# Pairing with a strand edge: a minibinder for a putative thioesterase

How does a small protein hold on to a site that is both polar and greasy? Our target, a putative thioesterase from Desulfuromonadales, presents a strand edge whose backbone needs hydrogen-bond partners, with hydrophobic and charged side chains close by. All the structures and binding outcomes here come from computation, not from measurement.

The target: MARLLVPEMTPVSPDGPPQFALEGWVDTAPFEDLLGIVIESAGKGRARLSLPFVVRLAQGGGVLHGGALTTLADTAVAMAIKTLLPAGTRFATTELSTRFLAPLCRGRVTAEACVTGPQGRTFQGEATVRDEEGCEVARFTSVFRVARGQGFDE

The starting binder, 64 residues long: GRRYELVMTVPNNAKDPDGEDYTVTLKLYDEDGVEIASADVEAEDISEIRYAKHEALLRISPYF

A model of the two together, with the target as the first chain:
Amino acid sequence: MARLLVPEMTPVSPDGPPQFALEGWVDTAPFEDLLGIVIESAGKGRARLSLPFVVRLAQGGGVLHGGALTTLADTAVAMAIKTLLPAGTRFATTELSTRFLAPLCRGRVTAEACVTGPQGRTFQGEATVRDEEGCEVARFTSVFRVARGQGFDE
Amino acid sequence: GRRYELVMTVPNNAKDPDGEDYTVTLKLYDEDGVEIASADVEAEDISEIRYAKHEALLRISPYF
Repeated sequence: MARLLVPEMTPVSPDGPPQFALEGWVDTAPFEDLLGIVIESAGKGRARLSLPFVVRLAQGGGVLHGGALTTLADTAVAMAIKTLLPAGTRFATTELSTRFLAPLCRGRVTAEACVTGPQGRTFQGEATVRDEEGCEVARFTSVFRVARGQGFDE
Repeated sequence: GRRYELVMTVPNNAKDPDGEDYTVTLKLYDEDGVEIASADVEAEDISEIRYAKHEALLRISPYF
């Protein structure tokens, strides 16, 4: 979980002093904390993350917002890949697909992620997203790419 | 139904083979494969892609 060093509504100041701190490499940033994302486990290219469906995460029809589901799955893959990378490695998602299979109407939603690679600078990720009863509400795939100059160049 | 798909791609538009000039493109498709929303956000290098992704998600958030 990130520790805010300024009030929550403070405008971003990229050239100023740090405005938040993380405890470690595999840790949630302020946006993931805003969504209530929790890292349940992470290691060996796998991760399990969850969030509670609270009302501020609802889309206009009253179910969990698809952006929150996508963020949960994408973050789960990102935490999984971080377990395979040295701390401080710069990388980003360069492709993703979230297939929304069923609405999430209540409760805590969980993403289970695994990662394969590297192939050069590229990792492949996938995640299943399930409700509290084990029903798959979304299926996620992604491609992560490590920035050049960090020991993964082909 | 409620089945739909969100797809992100990040084409590199740089003319130089070693250059970086990315566009983060998000597209939302309904269950019939029809595009119902999209957003494009520029990223100058790979470290900026995640910020562009977050901005693109915000732009299409009213649709899903």

The binder's first strand and the loop after it run along the target's strand, pairing with the backbone between Thr94 and Phe100. A binder helix lies alongside, and the tail reaches target His65 and Gly66. Each step edits the parent sequence, meaning the best binder so far.

## Step 1: Gln6 and Ser10

We begin with glutamine in place of Leu6 and serine in place of Val10. The result is far inferior by the score. In the parent sequence, Leu6 rests against target Thr70 and Phe100, and Val10 against target Thr94; the variant cannot be placed reliably. Lost hydrophobic packing is a plausible cause, though we cannot separate the edits.

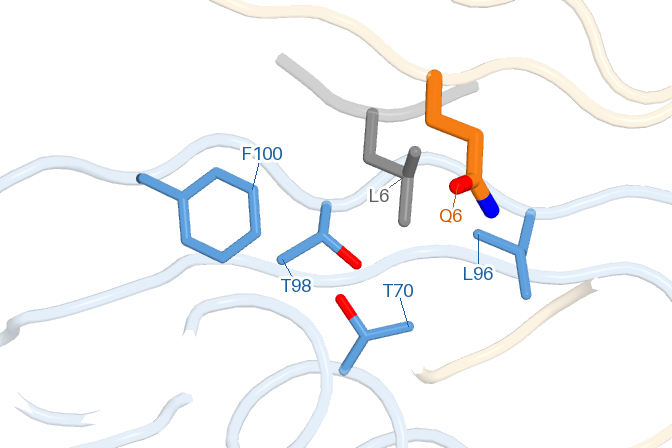
Glutamine in place of Leu6, overlaid on the parent pose, with the old side chain gray, the new orange, and target Thr70, Leu96, Thr98 and Phe100 blue. Here and below, any dashes link polar atoms that lie close in one sampled model; the text goes by what most predictions agree on, which may be fewer bonds.

## Step 2: Phe6

Phenylalanine in place of Leu6 is inferior by the score. Leucine's fit against target Thr70 and Phe100 gives way to an uncertain binding arrangement. Both side chains are hydrophobic, so size or shape probably matters too.

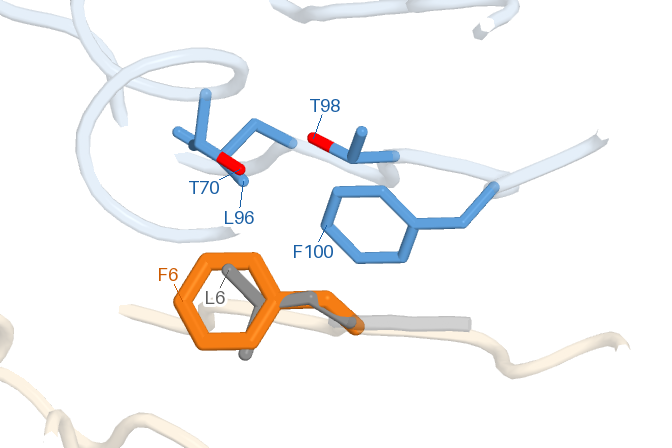
Phenylalanine in place of Leu6, beside target Thr70, Leu96, Thr98 and Phe100.

## Step 3: Glu6

With glutamate in place of Leu6, the design is far inferior by the score, and no dependable complex emerges. Occupying leucine's spot beside target Phe100 would presumably mean stripping water from a carboxylate, which is costly.

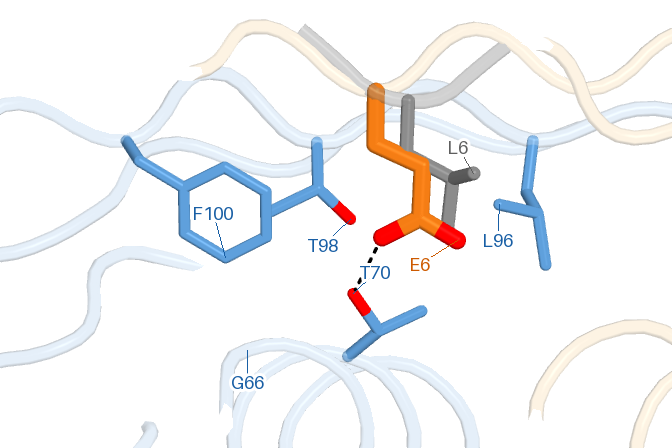
Glutamate in place of Leu6, near target Gly66, Thr70, Leu96, Thr98 and Phe100.

## Step 4: Glu3 and Asp47

Next come glutamate in place of Arg3 and aspartate in place of Ser47. This pair is superior by the score, and both edits carry forward. Where Ser47 only grazes target Arg90, Asp47 forms a salt bridge with it. Glu3 keeps arginine's contact with target Leu101 and adds Phe100, while binder Ile46 gains packing against target Phe91 and Ala92. The new charge pair is an attractive explanation, but neither edit is tested alone.

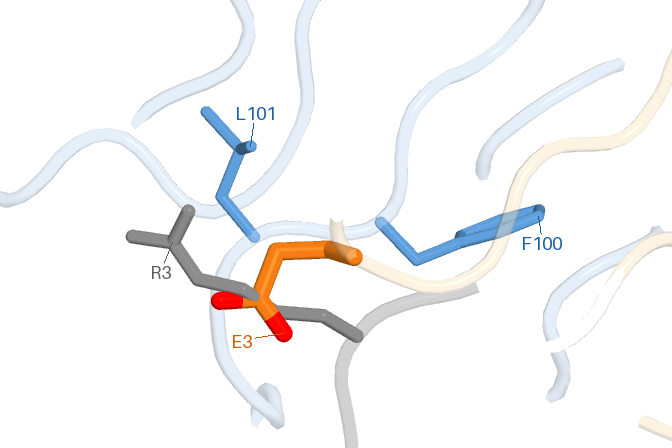
Glutamate in place of Arg3, beside target Phe100 and Leu101.

## Step 5: Asn8

Asparagine in place of Met8 proves far inferior by the score. It retains the backbone hydrogen bond and packing with target Leu96 but loses methionine's contact with target Thr93. Elsewhere, binder Lys53 gains a hydrogen bond to that threonine, and the backbone of binder Ser61 loses its bond to target His65. A short polar amide seems a poor substitute for a long, flexible, nonpolar chain.

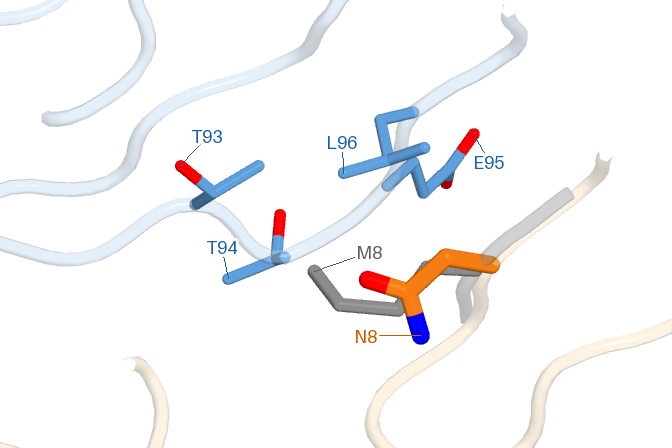
Asparagine in place of Met8, along target Thr93, Thr94, Glu95 and Leu96.

## Step 6: His4

Histidine in place of Tyr4 leaves the score about level, so tyrosine stays. Packing against target Phe100 disappears while the backbone hydrogen bond to it survives, suggesting that the backbone does the main work here.

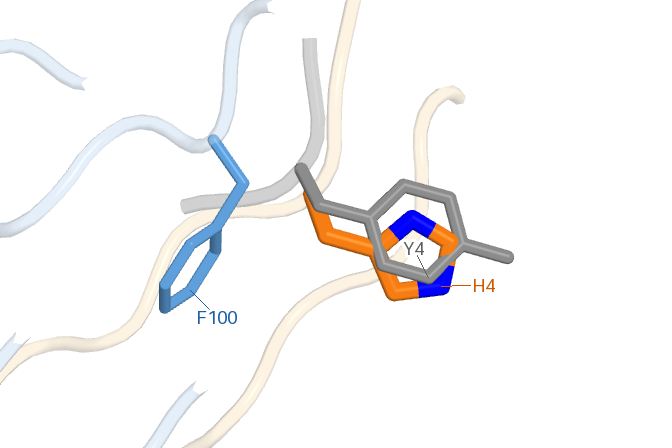
Histidine in place of Tyr4, beside target Phe100.

## Step 7: Leu64

Now we have leucine in place of Phe64. It is superior by the score and joins the parent sequence. Leucine preserves the packing against target His65, Gly66 and Phe100 and the backbone bond to Gly66, but no longer touches target Gly67. Binder Ile46 also loses contact with target Phe91. Perhaps the smaller side chain sits more comfortably against the glycines; no added contact explains the gain.

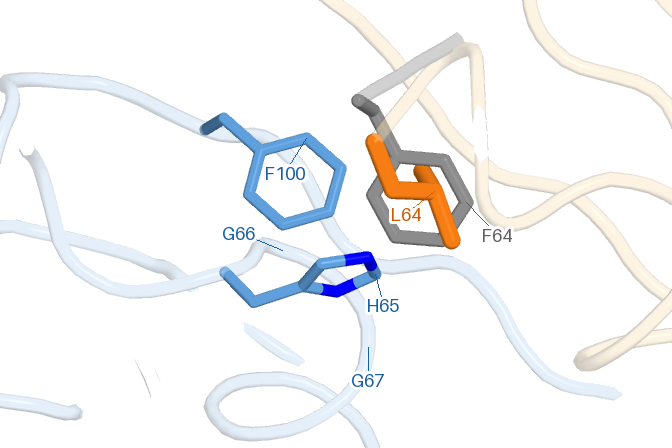
Leucine in place of Phe64, with target His65, Gly66, Gly67 and Phe100.

## Step 8: Thr7 and Asp12

Threonine in place of Val7, together with aspartate in place of Asn12, is far inferior by the score. Either residue at binder position 7 merely brushes target Leu96 and Ser97. Asn12 has no lasting target contact, and Asp12 only just reaches target Arg145. These contacts do not account for the drop.

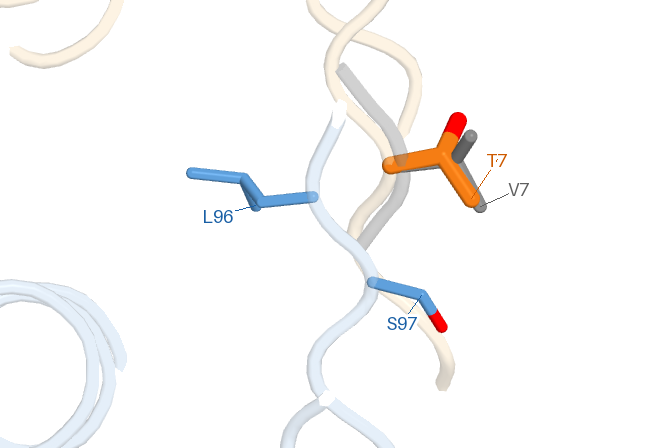
Threonine in place of Val7, near target Leu96 and Ser97.

## Step 9: Gln46, Pro57 and Phe64

This step combines glutamine in place of Ile46, proline in place of Leu57 and phenylalanine in place of the binder's Leu64. By the score it is far inferior, and its placement is unreliable. In the parent sequence, Ile46 lies against target Ala92, Arg145 and Ala147, while Leu57 skims target Thr71. Glutamine may weaken that packing, proline may disrupt the helix, and phenylalanine undoes step 7. Their shares are unknown.

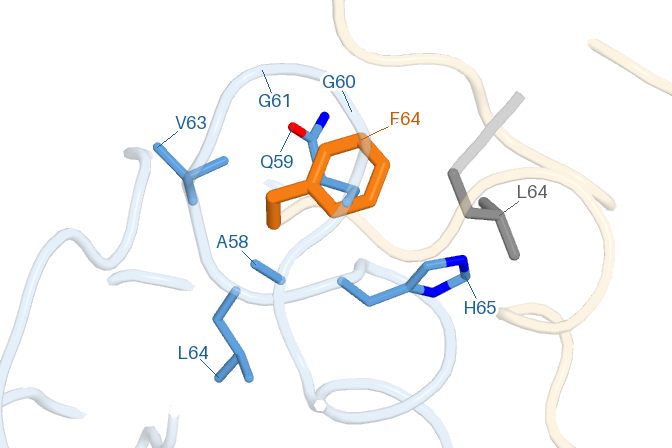
Phenylalanine in place of binder Leu64, overlaid on the parent pose, with target residues including Gln59, Val63 and His65.

## Step 10: Phe53

Phenylalanine in place of Lys53 scores about the same and is not kept. Lysine's salt bridge to target Asp74 is exchanged for packing against target Thr70 and Leu96. Meanwhile, binder Arg50 forms salt bridges with target Glu32 and Asp74, and binder Ile46 regains target Phe91. The gains may simply offset the loss.

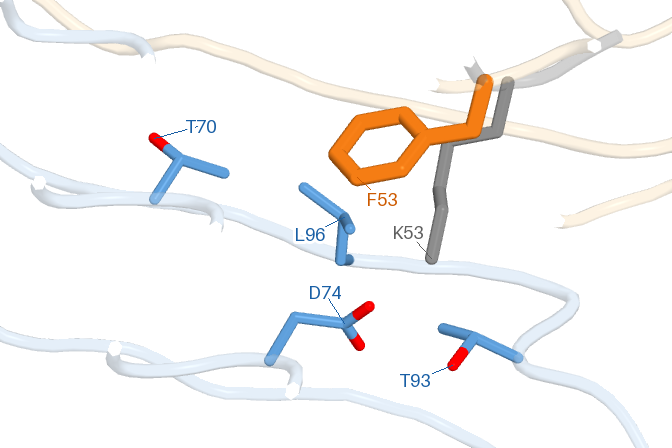
Phenylalanine in place of Lys53, among target Thr70, Asp74, Thr93 and Leu96.

## Step 11: Ile1, Phe6 and Arg46

Take isoleucine in place of Gly1, phenylalanine in place of Leu6 and arginine in place of Ile46. The combination is far inferior by the score, with no trustworthy pose. Gly1 has no stable target contact to lose. Phe6 is already unfavorable alone, and Arg46 could bring positive charge against target Arg145, though its effect is not isolated.

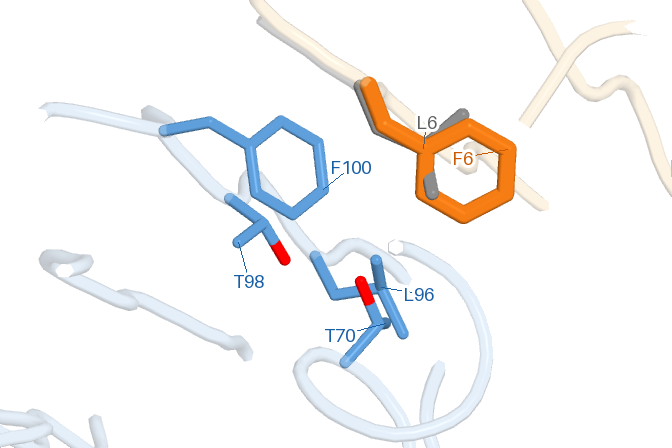
Phenylalanine in place of Leu6, with target Thr70, Leu96, Thr98 and Phe100.

## Step 12: Ile8 and Leu61

Isoleucine in place of Met8 and leucine in place of Ser61 give a design far inferior by the score. Ile8 holds target Leu96 but lacks methionine's reach across Thr93, Thr94 and Glu95. Leu61 gives up serine's hydrogen bonds to target His65, and binder Leu64 loses its backbone bond to target Gly66. Binder Arg50 also approaches the like-charged target Lys82, although binder Lys53 gains a hydrogen bond to target Thr93. Either edit could be responsible.

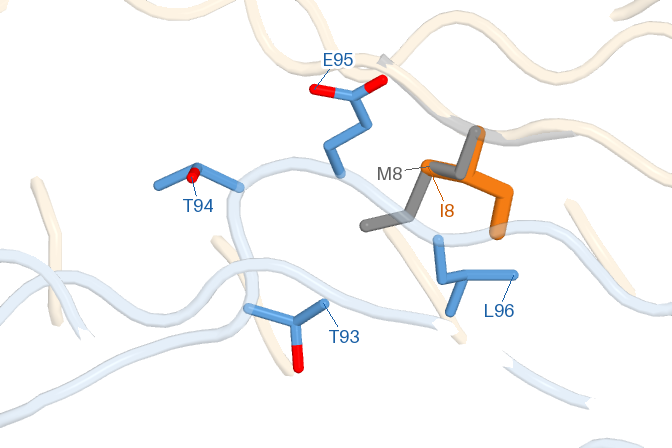
Isoleucine in place of Met8, along target Thr93, Thr94, Glu95 and Leu96.

## Step 13: Thr7, Gln59 and Leu60

Here the binder has threonine in place of Val7, glutamine in place of Arg59 and leucine in place of Ile60. It is superior by the score, and all three edits are kept. The contacts offer no explanation: position 7 still brushes target Leu96 and Ser97, and the other two have no persistent target contact before or after. Since Thr7 is tolerated here, Asp12 becomes the likelier cause of the drop in step 8.

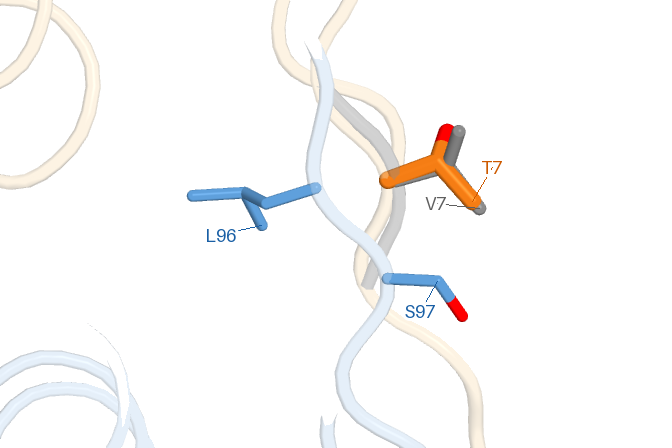
Threonine in place of Val7, beside target Leu96 and Ser97.

## Step 14: Phe4, Phe49 and Asp61

With phenylalanine in place of Tyr4, phenylalanine in place of Ile49 and aspartate in place of Ser61, the binder is far inferior by the score. Its position on the target is uncertain. A ring might crowd target Ala92, where Ile49 sits, or aspartate might disturb the hydrogen bonding to target His65. Tyr4, beside target Phe100, loses only a hydroxyl.

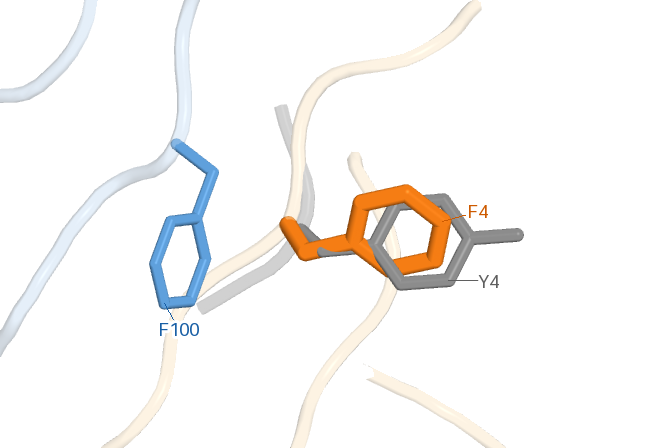
Phenylalanine in place of Tyr4, near target Phe100.

## Step 15: Asp3, Phe4 and Arg6

Consider aspartate in place of Glu3, phenylalanine in place of Tyr4 and arginine in place of Leu6. These are far inferior by the score and yield no convincing complex. Shortening Glu3 could strain the salt bridge it now makes with target Arg99. Given the earlier edits at position 6, however, a bulky charge beside target Phe100 is the leading suspect.

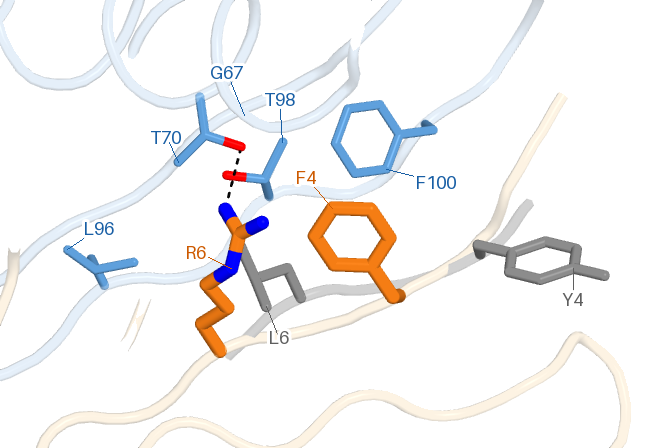
Arginine in place of Leu6 and phenylalanine in place of Tyr4, with target Gly67, Thr70, Leu96, Thr98 and Phe100.

## Step 16: Phe4

On its own, phenylalanine in place of Tyr4 is roughly equal by the score, and tyrosine remains. Like histidine, it keeps the backbone bond to target Phe100 without the packing. That points toward the accompanying edits in steps 14 and 15.

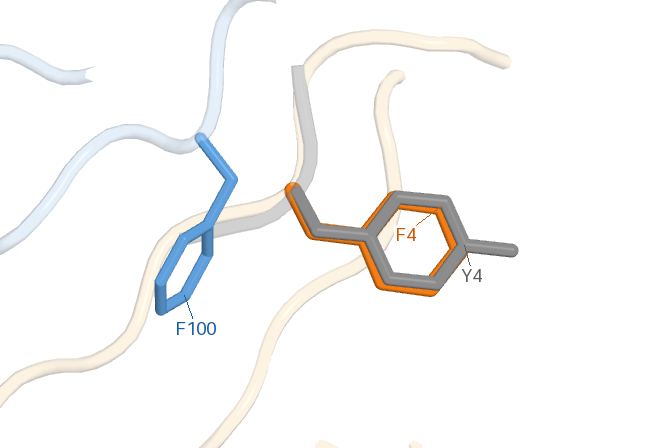
Phenylalanine in place of Tyr4, beside target Phe100.

## Step 17: Thr10

Threonine in place of Val10 comes out superior by the score and is carried forward. It keeps valine's packing and backbone pairing with target Thr94, and adds a side-chain hydrogen bond to that residue's backbone. Threonine has nearly valine's shape, so the hydroxyl is the likely source of the gain.

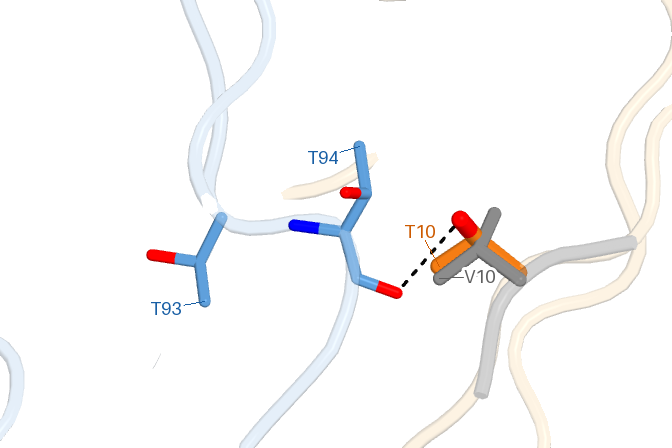
Threonine in place of Val10, beside target Thr93 and Thr94.

## Step 18: Phe64

Putting phenylalanine in place of the binder's Leu64 makes the design inferior by the score. The ring keeps the contacts with target His65 and Gly66, adds Gly67 and loses Phe100. Phenylalanine does reach target Phe100 before step 7 and still trails leucine, so crowding near target Gly67 is an inference that better fits both comparisons.

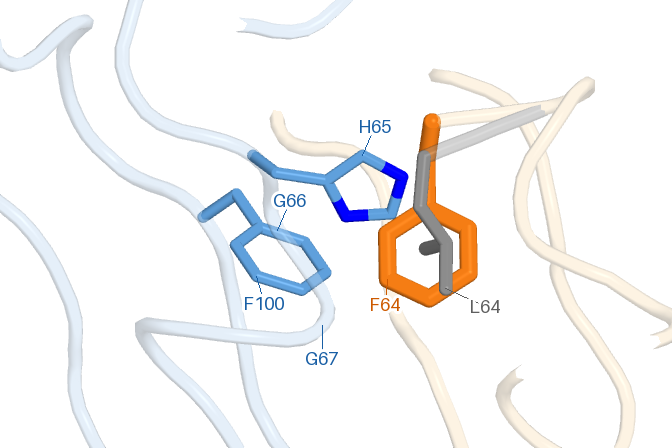
Phenylalanine in place of binder Leu64, with target His65, Gly66, Gly67 and Phe100.

## Step 19: His4, Tyr47 and Thr64

The binder edits are histidine in place of Tyr4, tyrosine in place of Asp47 and threonine in place of Leu64. Together they are far inferior by the score, leaving the pose unresolved. His4 alone makes little difference in step 6, so suspicion falls on removing the charge that pairs with target Arg90, shrinking the nonpolar contact with target His65 and Phe100, or both.

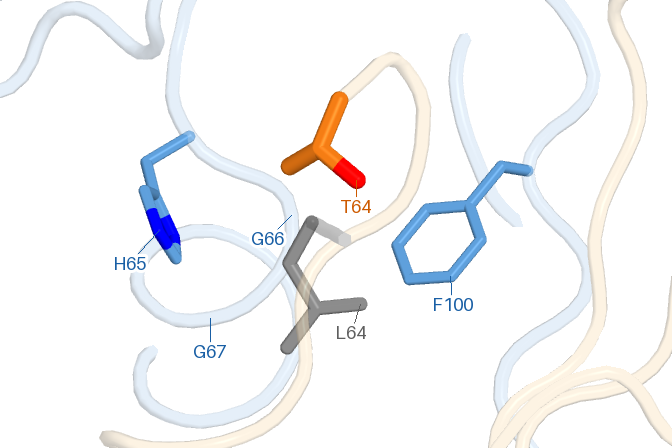
Threonine in place of binder Leu64, overlaid on the parent pose, with target His65, Gly66, Gly67 and Phe100.

## What this target wants

The best design is that of step 17, carrying Glu3, Thr7, Thr10, Asp47, Gln59, Leu60 and Leu64. It is far superior to the start by the score, and its interface is predicted with confidence.

Its sequence: GREYELTMTTPNNAKDPDGEDYTVTLKLYDEDGVEIASADVEAEDIDEIRYAKHEALLQLSPYL

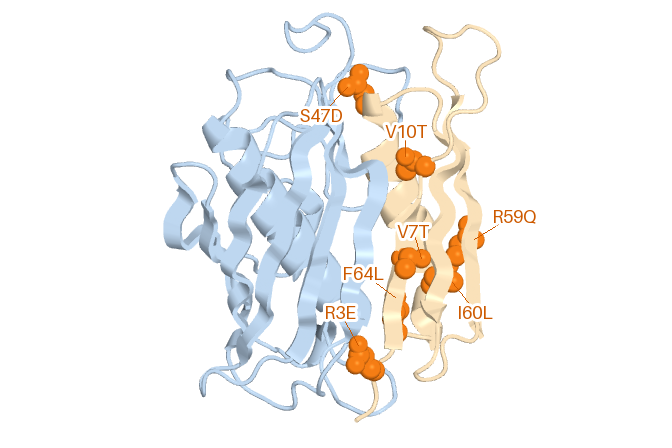
The whole final complex, with the target pale blue, the binder pale orange and side chains that differ from the start as orange spheres.

The predictions favor backbone pairing from binder positions 4, 6, 8 and 10 to target Phe100, Thr98, Leu96 and Thr94, respectively. Along that stretch, they prefer leucine at 6, methionine's long nonpolar reach at 8, and threonine at 10, which both packs and hydrogen-bonds. Position 4 accepts each ring tried.

On the helix, the favored design sets Ile46 and Ile49 against the patch around target Ala92, Asp47 opposite target Arg90, and Ser61 beside target His65, although none of these is edited alone. Binder position 53 accommodates either a salt-bridging lysine or a packing phenylalanine. At the binder's tail, leucine is preferred to phenylalanine.

For predicted binding, the things to avoid are charge or aromatic bulk at binder position 6, a short polar side chain at 8 and, more tentatively, proline within the helix or the loss of partners for target Arg90 and His65.